# Mutating an antibody Fv against a deazaflavin-dependent oxidoreductase

The surface covered by this antibody Fv was a patch of β-strands and neighboring loops, with acidic side chains scattered among histidines, threonines and valines. It belonged to a nitroreductase family deazaflavin-dependent oxidoreductase from Chloroflexota. All structures and outcomes here came from computation, and none was measured in an experiment.

Target sequence: MAAVQRKPQGIWRSIFRLPIWLYRLHLGWLLGSRFLLLTHVGRKSGQPHQTVVEVMRHDQATDTYFVAAGFGRNSDWYRNIRQTPDVVIAVGRRVTPAHAELLSPTAGAQELRAYAQRHPIAFPLLTRFLLGYIPDLTDEHVEQVGTSMPVVAFHCD

Starting Fv: VH: QVQLVQSGAEVKKPGSSVKVSCKASGYTFTQPRVNWVRQAPGQGLEWMGRIFNSDGRTDYNGKFKGRVTITADKSTSTAYMELSSLRSEDTAVYYCARIGSTRSRTSYWGQGTLVTVSS VL: DIVMTQTPLSLPVTPGEPASISCRSSKSLVIFGEVDLLYWYLQKPGQSPQLLIYQASKRASGVPDRFSGSGSGTDFTLKISRVEAEDVGVYYCAQRERSMLTFGGGTKVEIK

The predicted pose of the binder on its target:
């Protein structure tokens, strides 16, 4: 049930940090709307931290960005926003405050299922290489996946 | 058109409670925050608290210390503010509001609800 | 707790002349070094407040360019380059710190 959650190490850590520098140099528009830079408050330090995450879906009507915590509930950014849901996101040329809503396992699992359907080849490949398994999104297991890979809705101001 | 429409004026006795409603229509659901602000006669604006409509999380001005309860009903697009243990100094116009944002580039305020607390 | 201090409290103006309103915060408002969540509102007589400026310097929709906001950190200014009769009312600054919103005491702008 509980997946082994991994933090990036070595060269992977460097790869995940490269997009942050693009945003700091005001070049985040090169990443378009597929990624966002999340600025969040450290739960221990009280200081800002930045993480680049992939946008699963942008709901234009509600101006909400949906993001999965691919490394699970124990990732630093997920734990930080759980404590302090007021964040700042940068997407393309846009910088805006946002409120982080932690979706229920069921609601998050529905977003994951929809995302997998939109990316039927990339999703299994990406999850296998990043997580070490392909999430079982069948009705029987979908809530377990929503618990282990939570989805966050970032509601822009 | 975005509108916030509040319930009507009320006259209350000290020690009682008041519950003001704020019904939203139009694009106000793209901004999940609803703030409550009051203005005593001849006085400035005072923030009371807010709610995120999406998850029901609230924050309150500590001045009111447990006397304020803010709720929302997403099915009716209505937020509520209840103020208990009313005092004469709670006489004010109460507003619900969505403050400005980068996307909307404007704010939306209800028409205000006069609450008069008198014996 | 954040204290917002507005000056002046009353500002009588002659139409066509500039006006300036100051707002000082007891605490810096820049979120994570990214944005100042500082707002300016105008409450015209008998009306609900309306947004003029958000994020310290950005004009709200429909606000004339005679209104401008400036400043960062703890010191902010609203300027009206040429005051018009319709600009009368009470101006409020407000800051947002995470979930909390704090208003200044207001500045009443009147025509002489």

Numbering is sequential along each chain, and antibody residues are labeled VH or VL. Each step mutated the incumbent, meaning the best design up to that point, and was compared with it.

## 1. VH R103H + VL R96N

VH R103H + VL R96N produced a large predicted loss. In the starting design, VH R103 in CDR-H3 hydrogen-bonded to target Q60 and formed a salt bridge with D63, although it also lay near the target's positively charged R94. VL R96 in CDR-L3 paired with target D157.

The variant could not be placed on the target with confidence. Histidine and asparagine are shorter than arginine and lack its dependable charge, so lost ion pairing was a plausible cause, but the effects of the two mutations could not be separated. The starting design remained the incumbent.

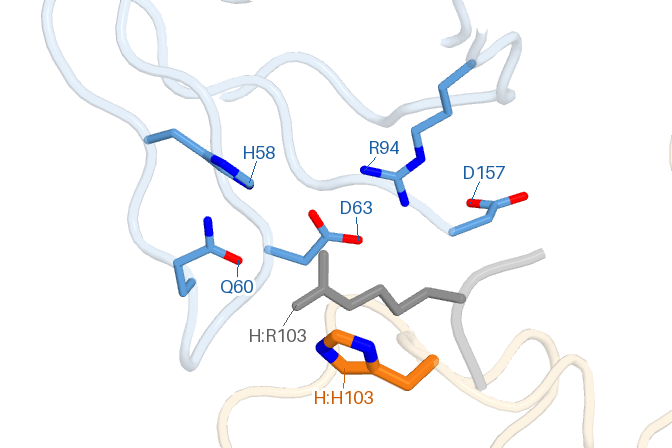
VH R103H laid onto the earlier pose near target Q60, D63 and R94, with the old side chain gray, the new one orange and target residues blue. Here and below, any dashes link polar atoms that lie close in one sampled model; the text follows the consensus of the predictions, so the two can differ.

## 2. VH R33K + VL S99R

With VH R33K + VL S99R, predicted affinity decreased. VH R33 in CDR-H1 had bridged target D86 and D157, whereas lysine reached only D157. In CDR-L3, VL S99 had grazed target D86, and the arginine replacing it merely brushed P85 and D86.

Lysine keeps the charge but lacks the broad guanidinium group that can span neighboring carboxylates. That may have mattered, though the added VL arginine could also have contributed. Neither mutation was kept.

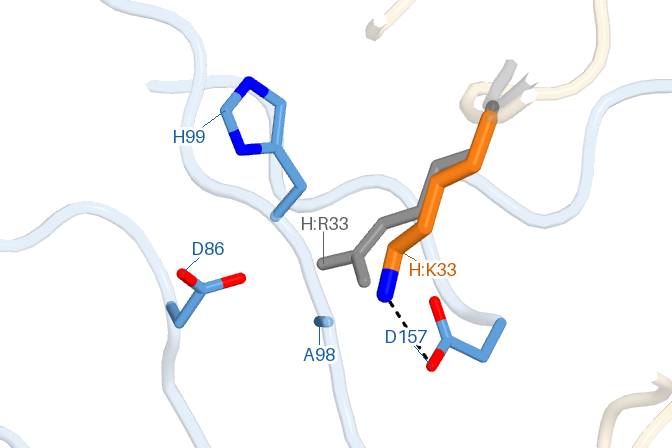
VH R33K shown with target D86, A98, H99 and D157.

## 3. VH R57Y + VL R98L

Predicted affinity increased with VH R57Y + VL R98L. VH R57 in CDR-H2 had rested against target P85 and H99, and tyrosine preserved that packing. VL R98 in CDR-L3 had lain against target V41 and D86, and leucine kept those neighbors while adding T84. Elsewhere, VH R33 gained a hydrogen bond to the backbone of target C156, and VH R103 lost its bond to Q60.

Neither replaced arginine had formed a salt bridge. Uncharged side chains probably supplied the same packing with less cost for shielding a charge from water, although neither could be credited individually. Both were carried forward.

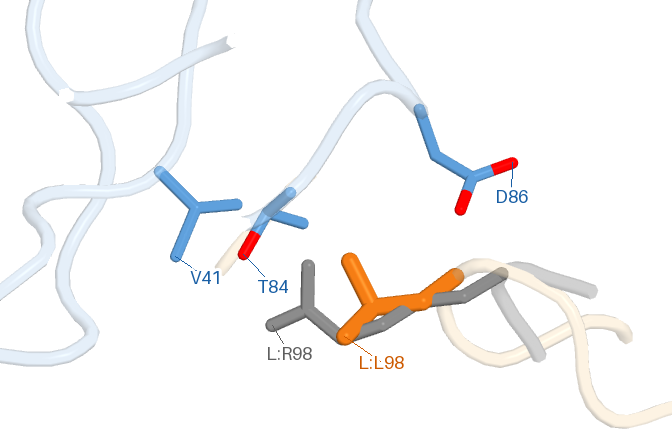
VL R98L beside target V41, T84 and D86.

## 4. VH Q31V + VH R33L

The CDR-H1 pair VH Q31V + VH R33L gave a predicted gain. VH Q31 had touched target H155, while valine found no lasting partner. In the incumbent's model, VH R33 had hydrogen-bonded to the backbone of target H155 and C156 and paired with D157. Leucine simply lay against D157.

Other residues took up the polar work. VH R50 gained a salt bridge to target D157, VH R98 bonded to its backbone, and VH S54 bonded to H155 while losing E101. Packing of VH D55 against target H99 and of VH Y57 against P85 was lost. Leucine may have relieved a crowd of arginines around D157, whereas the lysine in step 2 had left the charge in place. The valine's share was unknown, and both mutations entered the incumbent.

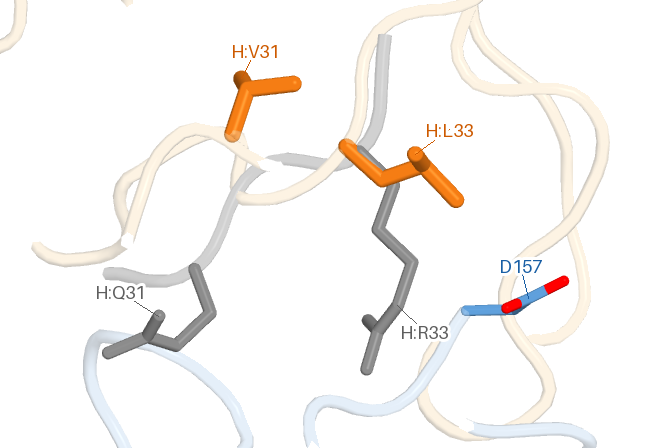
VH R33L and VH Q31V with target D157, the old binder laid onto the new pose.

## 5. VH R103Y + VL R96Y

VH R103Y + VL R96Y sharply decreased predicted affinity. VH R103 in CDR-H3 had been bonded to the side chain and backbone of target Q60 and paired with D63. VL R96 in CDR-L3 had lain against target P97 while pairing with D157.

No reliable binding geometry emerged for the variant. Tyrosine offers bulk and a hydroxyl but no positive charge, so, as in step 1, the result suggested that at least one of these ion pairs was needed. The incumbent stood.

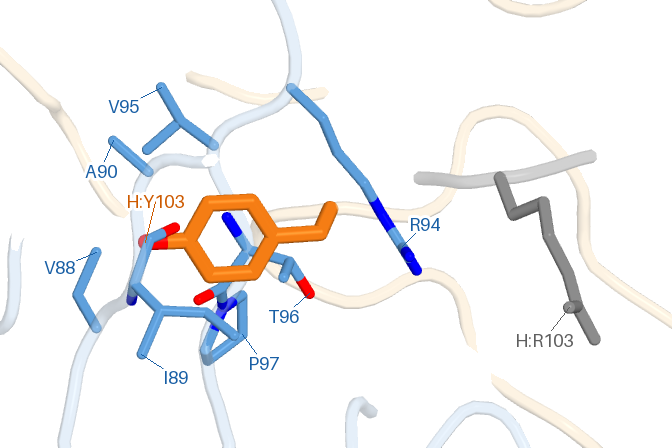
VH R103Y laid onto the earlier pose, with target residues including R94, V95, T96 and P97.

## 6. VH R50Y + VL G33P

A large predicted loss followed VH R50Y + VL G33P. VH R50 in CDR-H2 had formed salt bridges with target D86 and D157, while VL G33 in CDR-L1 had only skimmed target T39.

The modeled complex became too uncertain to read new contacts from. Tyrosine removed a charge between the aspartates, and proline may have denied CDR-L1 a backbone shape available to glycine. Either could have been responsible, and both were discarded.

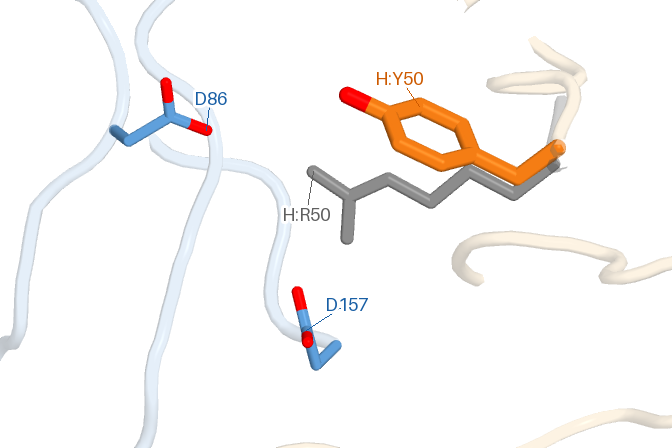
VH R50Y laid onto the earlier pose next to target D86 and D157.

## 7. VL R96L

On its own, VL R96L caused a steep decrease in predicted affinity and was dropped. The CDR-L3 arginine had combined packing against target P97 with a salt bridge to D157, and without it the Fv had no convincing placement.

Leucine could in principle cover a proline, but it cannot complement a carboxylate. Asparagine, tyrosine and leucine all lacked the charge, making that the likeliest common problem. Losing VL R96 might therefore have explained steps 1 and 5 by itself, which left the importance of VH R103 unresolved.

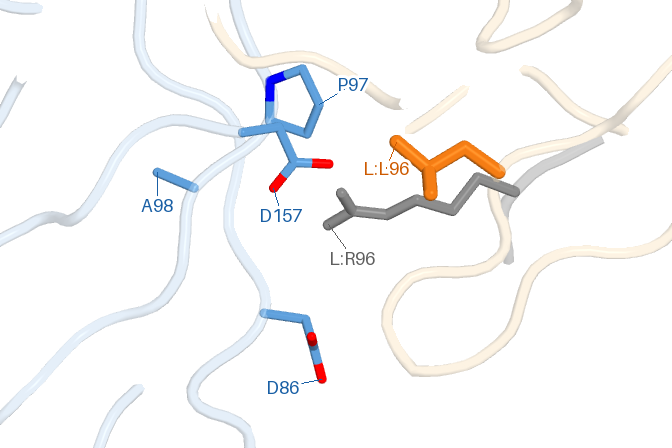
VL R96L laid onto the earlier pose among target D86, P97, A98 and D157.

## 8. VH R50L

The single mutation VH R50L brought a large predicted loss. The CDR-H2 salt bridges to target D86 and D157 disappeared, and the Fv adopted a different pose in which leucine touched target F129.

That hydrophobic contact belonged to another binding arrangement and did not compensate. Together with step 6, this suggested that the arginine's charge helped hold the Fv over the aspartates. VH R50 was retained.

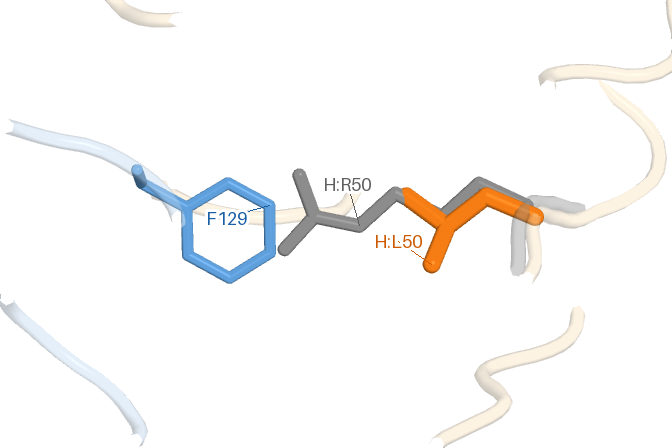
VH R50L with target F129, the old binder laid onto the new pose.

## 9. VH R98K + VL L98N

Predicted affinity decreased greatly with VH R98K + VL L98N. VH R98 in CDR-H3 had hydrogen-bonded to the backbone of target D157, and VL L98 in CDR-L3 had rested against D86. Neither replacement kept a steady contact.

The pose shifted, separating VH R50 from target D86 and VL F32 from V88. New packing of VH D55 against target H155, VL I31 against V88 and VL F32 against Q50 did not make up the difference. Lysine's shorter reach, asparagine's smaller nonpolar surface, or both may have loosened the fit. The pair was rejected.

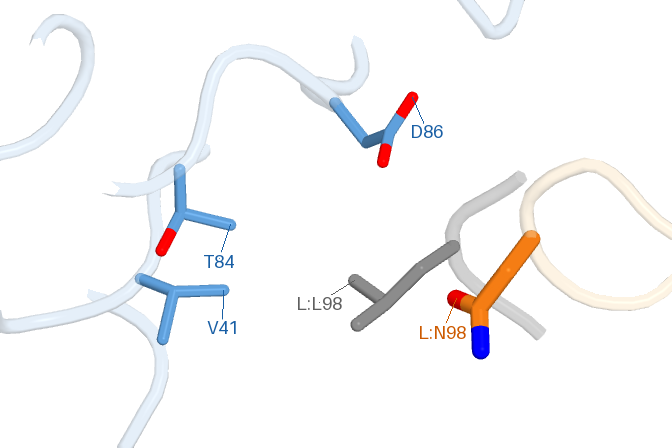
VL L98N near target V41, T84 and D86.

## 10. VH D55P

For VH D55P, the outcome was a large predicted loss. This CDR-H2 aspartate had hydrogen-bonded to target H99 while pressing against E101, a like charge. Proline still touched E101 but lost the bond to H99, and neighboring VH S54 lost its bond to target H155.

Removing the repulsion was evidently not enough. Proline probably constrained the loop unfavorably while offering little in place of the hydrogen bonds, and it was not kept.

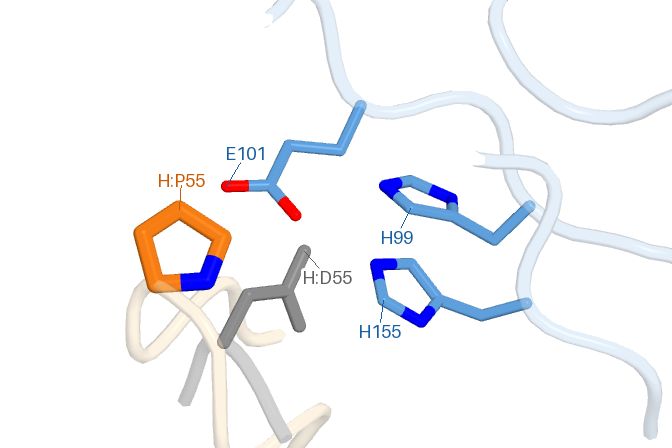
VH D55P facing target H99, E101 and H155.

## 11. VL F32M + VL G33V

VL F32M + VL G33V left predicted affinity about the same. In CDR-L1, VL F32 had covered target T39, V41, V87 and V88, and VL G33 had lightly touched T39. Neither methionine nor valine made a persistent contact.

The contacts did not explain why losing so much packing cost so little, though this patch may have contributed less than it appeared to. The incumbent was unchanged.

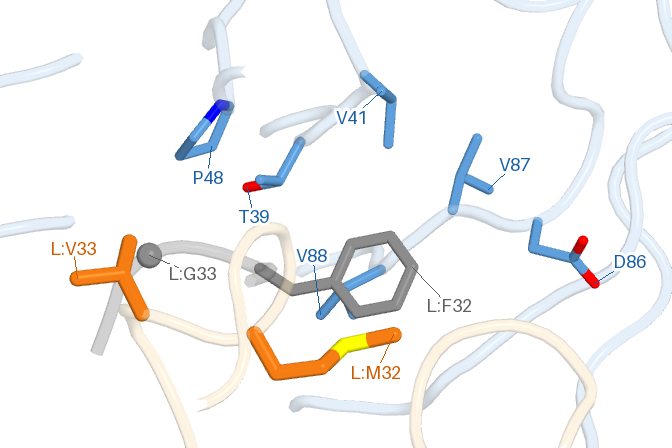
VL F32M and VL G33V with target T39, V41, P48, D86, V87 and V88.

## 12. VH D55F

VH D55F increased predicted affinity. Where the CDR-H2 aspartate had bonded to target H99 and sat close to the negative E101, phenylalanine spread across H99, E101 and H155. VH S54 also gained packing against target T62.

Both proline and phenylalanine removed the acid, so charge relief alone could not account for the gain. The aromatic ring probably suited the flanking histidines, adding surface without proline's backbone restriction. This variant became the incumbent.

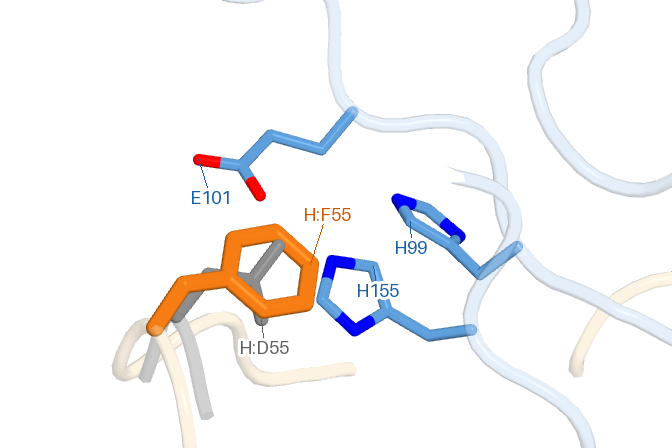
VH D55F alongside target H99, E101 and H155.

## 13. VL I31Y + VL K58N

Combining VL I31Y + VL K58N led to a large predicted loss. VL I31 in CDR-L1 had made only glancing contact with target P48, and VL K58 in CDR-L2 had no consistent partner. Even so, the variant's position on the target could not be established.

Those sparse contacts offered no explanation. The bulkier tyrosine might have disturbed CDR-L1, but neither mutation was tested alone, and neither was kept.

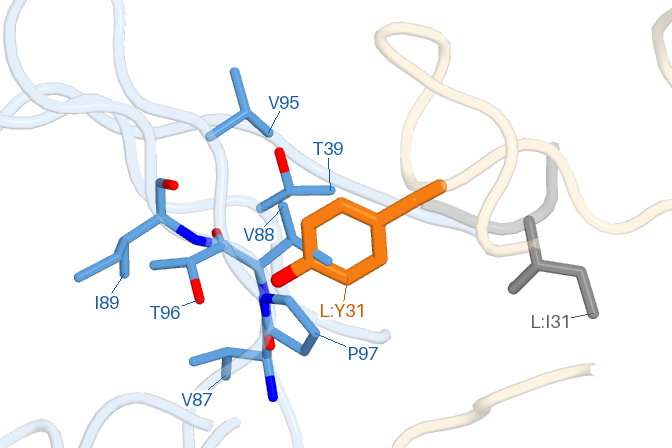
VL I31Y laid onto the earlier pose, with target residues including T39, V88, V95 and P97.

## 14. VH I99P

With VH I99P, predicted affinity decreased drastically. VH I99 in CDR-H3 had made no stable contact with the target, yet the proline variant yielded no trustworthy complex.

The effect was presumably indirect. Proline removes a backbone hydrogen-bond donor and restricts rotation, which could have distorted the loop carrying VH R98 and VH R103. Isoleucine stayed.

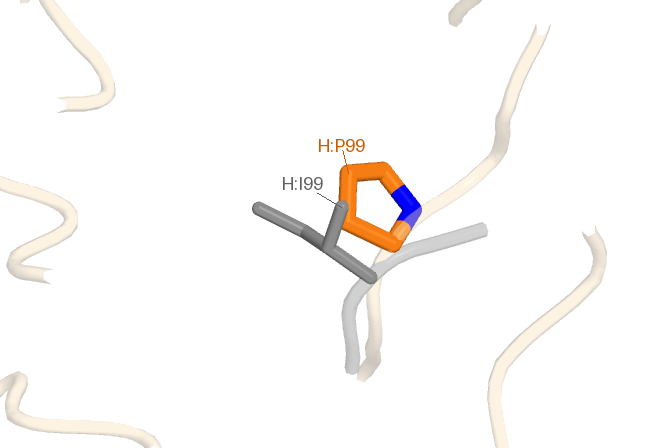
VH I99P, with no target residue close enough to be drawn.

## 15. VL E34V

Predicted affinity was essentially unchanged by VL E34V. The CDR-L1 glutamate had no regular partner, while valine settled against target T39. As in step 11, altering the packing near T39 seemed to matter little, and the mutation was not adopted.

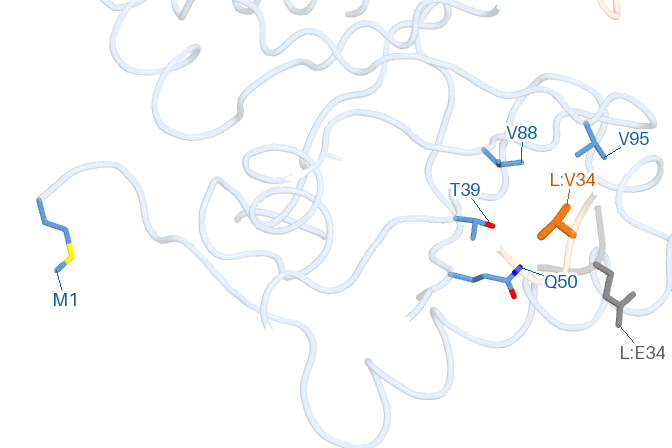
VL E34V with target residues including T39, Q50, V88 and V95.

## 16. VL V35I

VL V35I gave neither a clear predicted gain nor a loss. Valine and isoleucine both lay against target V95 from CDR-L1. The extra carbon found no new partner, consistent with a contact that accepted either branched side chain, and valine was retained.

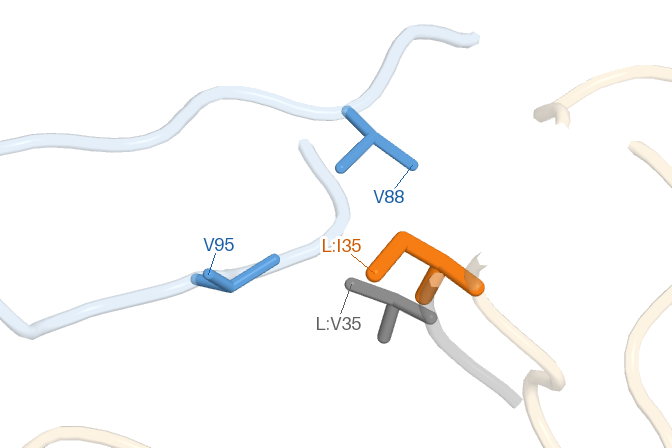
VL V35I next to target V88 and V95.

## The resulting design

The best design was the incumbent from step 12, carrying VH Q31V + VH R33L + VH D55F + VH R57Y + VL R98L. It showed a large predicted gain over the start and a confidently modeled interface.

Final Fv: VH: QVQLVQSGAEVKKPGSSVKVSCKASGYTFTVPLVNWVRQAPGQGLEWMGRIFNSFGYTDYNGKFKGRVTITADKSTSTAYMELSSLRSEDTAVYYCARIGSTRSRTSYWGQGTLVTVSS VL: DIVMTQTPLSLPVTPGEPASISCRSSKSLVIFGEVDLLYWYLQKPGQSPQLLIYQASKRASGVPDRFSGSGSGTDFTLKISRVEAEDVGVYYCAQRELSMLTFGGGTKVEIK

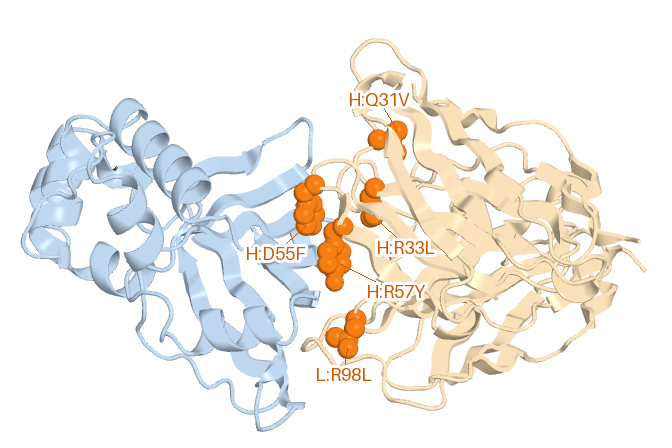
The whole final complex, with the target pale blue, the binder pale orange and side chains that differ from the start as orange spheres.

## What this target wants from a binder

The predictions favored arginines at VH 50 and VL 96, paired with target D86 and D157. Replacing either alone with leucine caused a large predicted loss. VH R98, bonded to the backbone of target D157, and VH R103, engaging Q60 and D63, also looked worth preserving, although neither was mutated alone.

Around that charged center, the models favored uncharged packing. The clearest case was an aromatic ring at VH 55, across target H99, E101 and H155. Tyrosine at VH 57 and leucines at VH 33 and VL 98 fitted the same pattern, but each arrived as part of a pair. CDR-L1 positions VL 32 to 35 offered no predicted gain among the mutations tried.

The predictions argued against neutralizing the central arginines, placing proline at VH 55 or VH 99, and assuming that a residue with little target contact was free to change.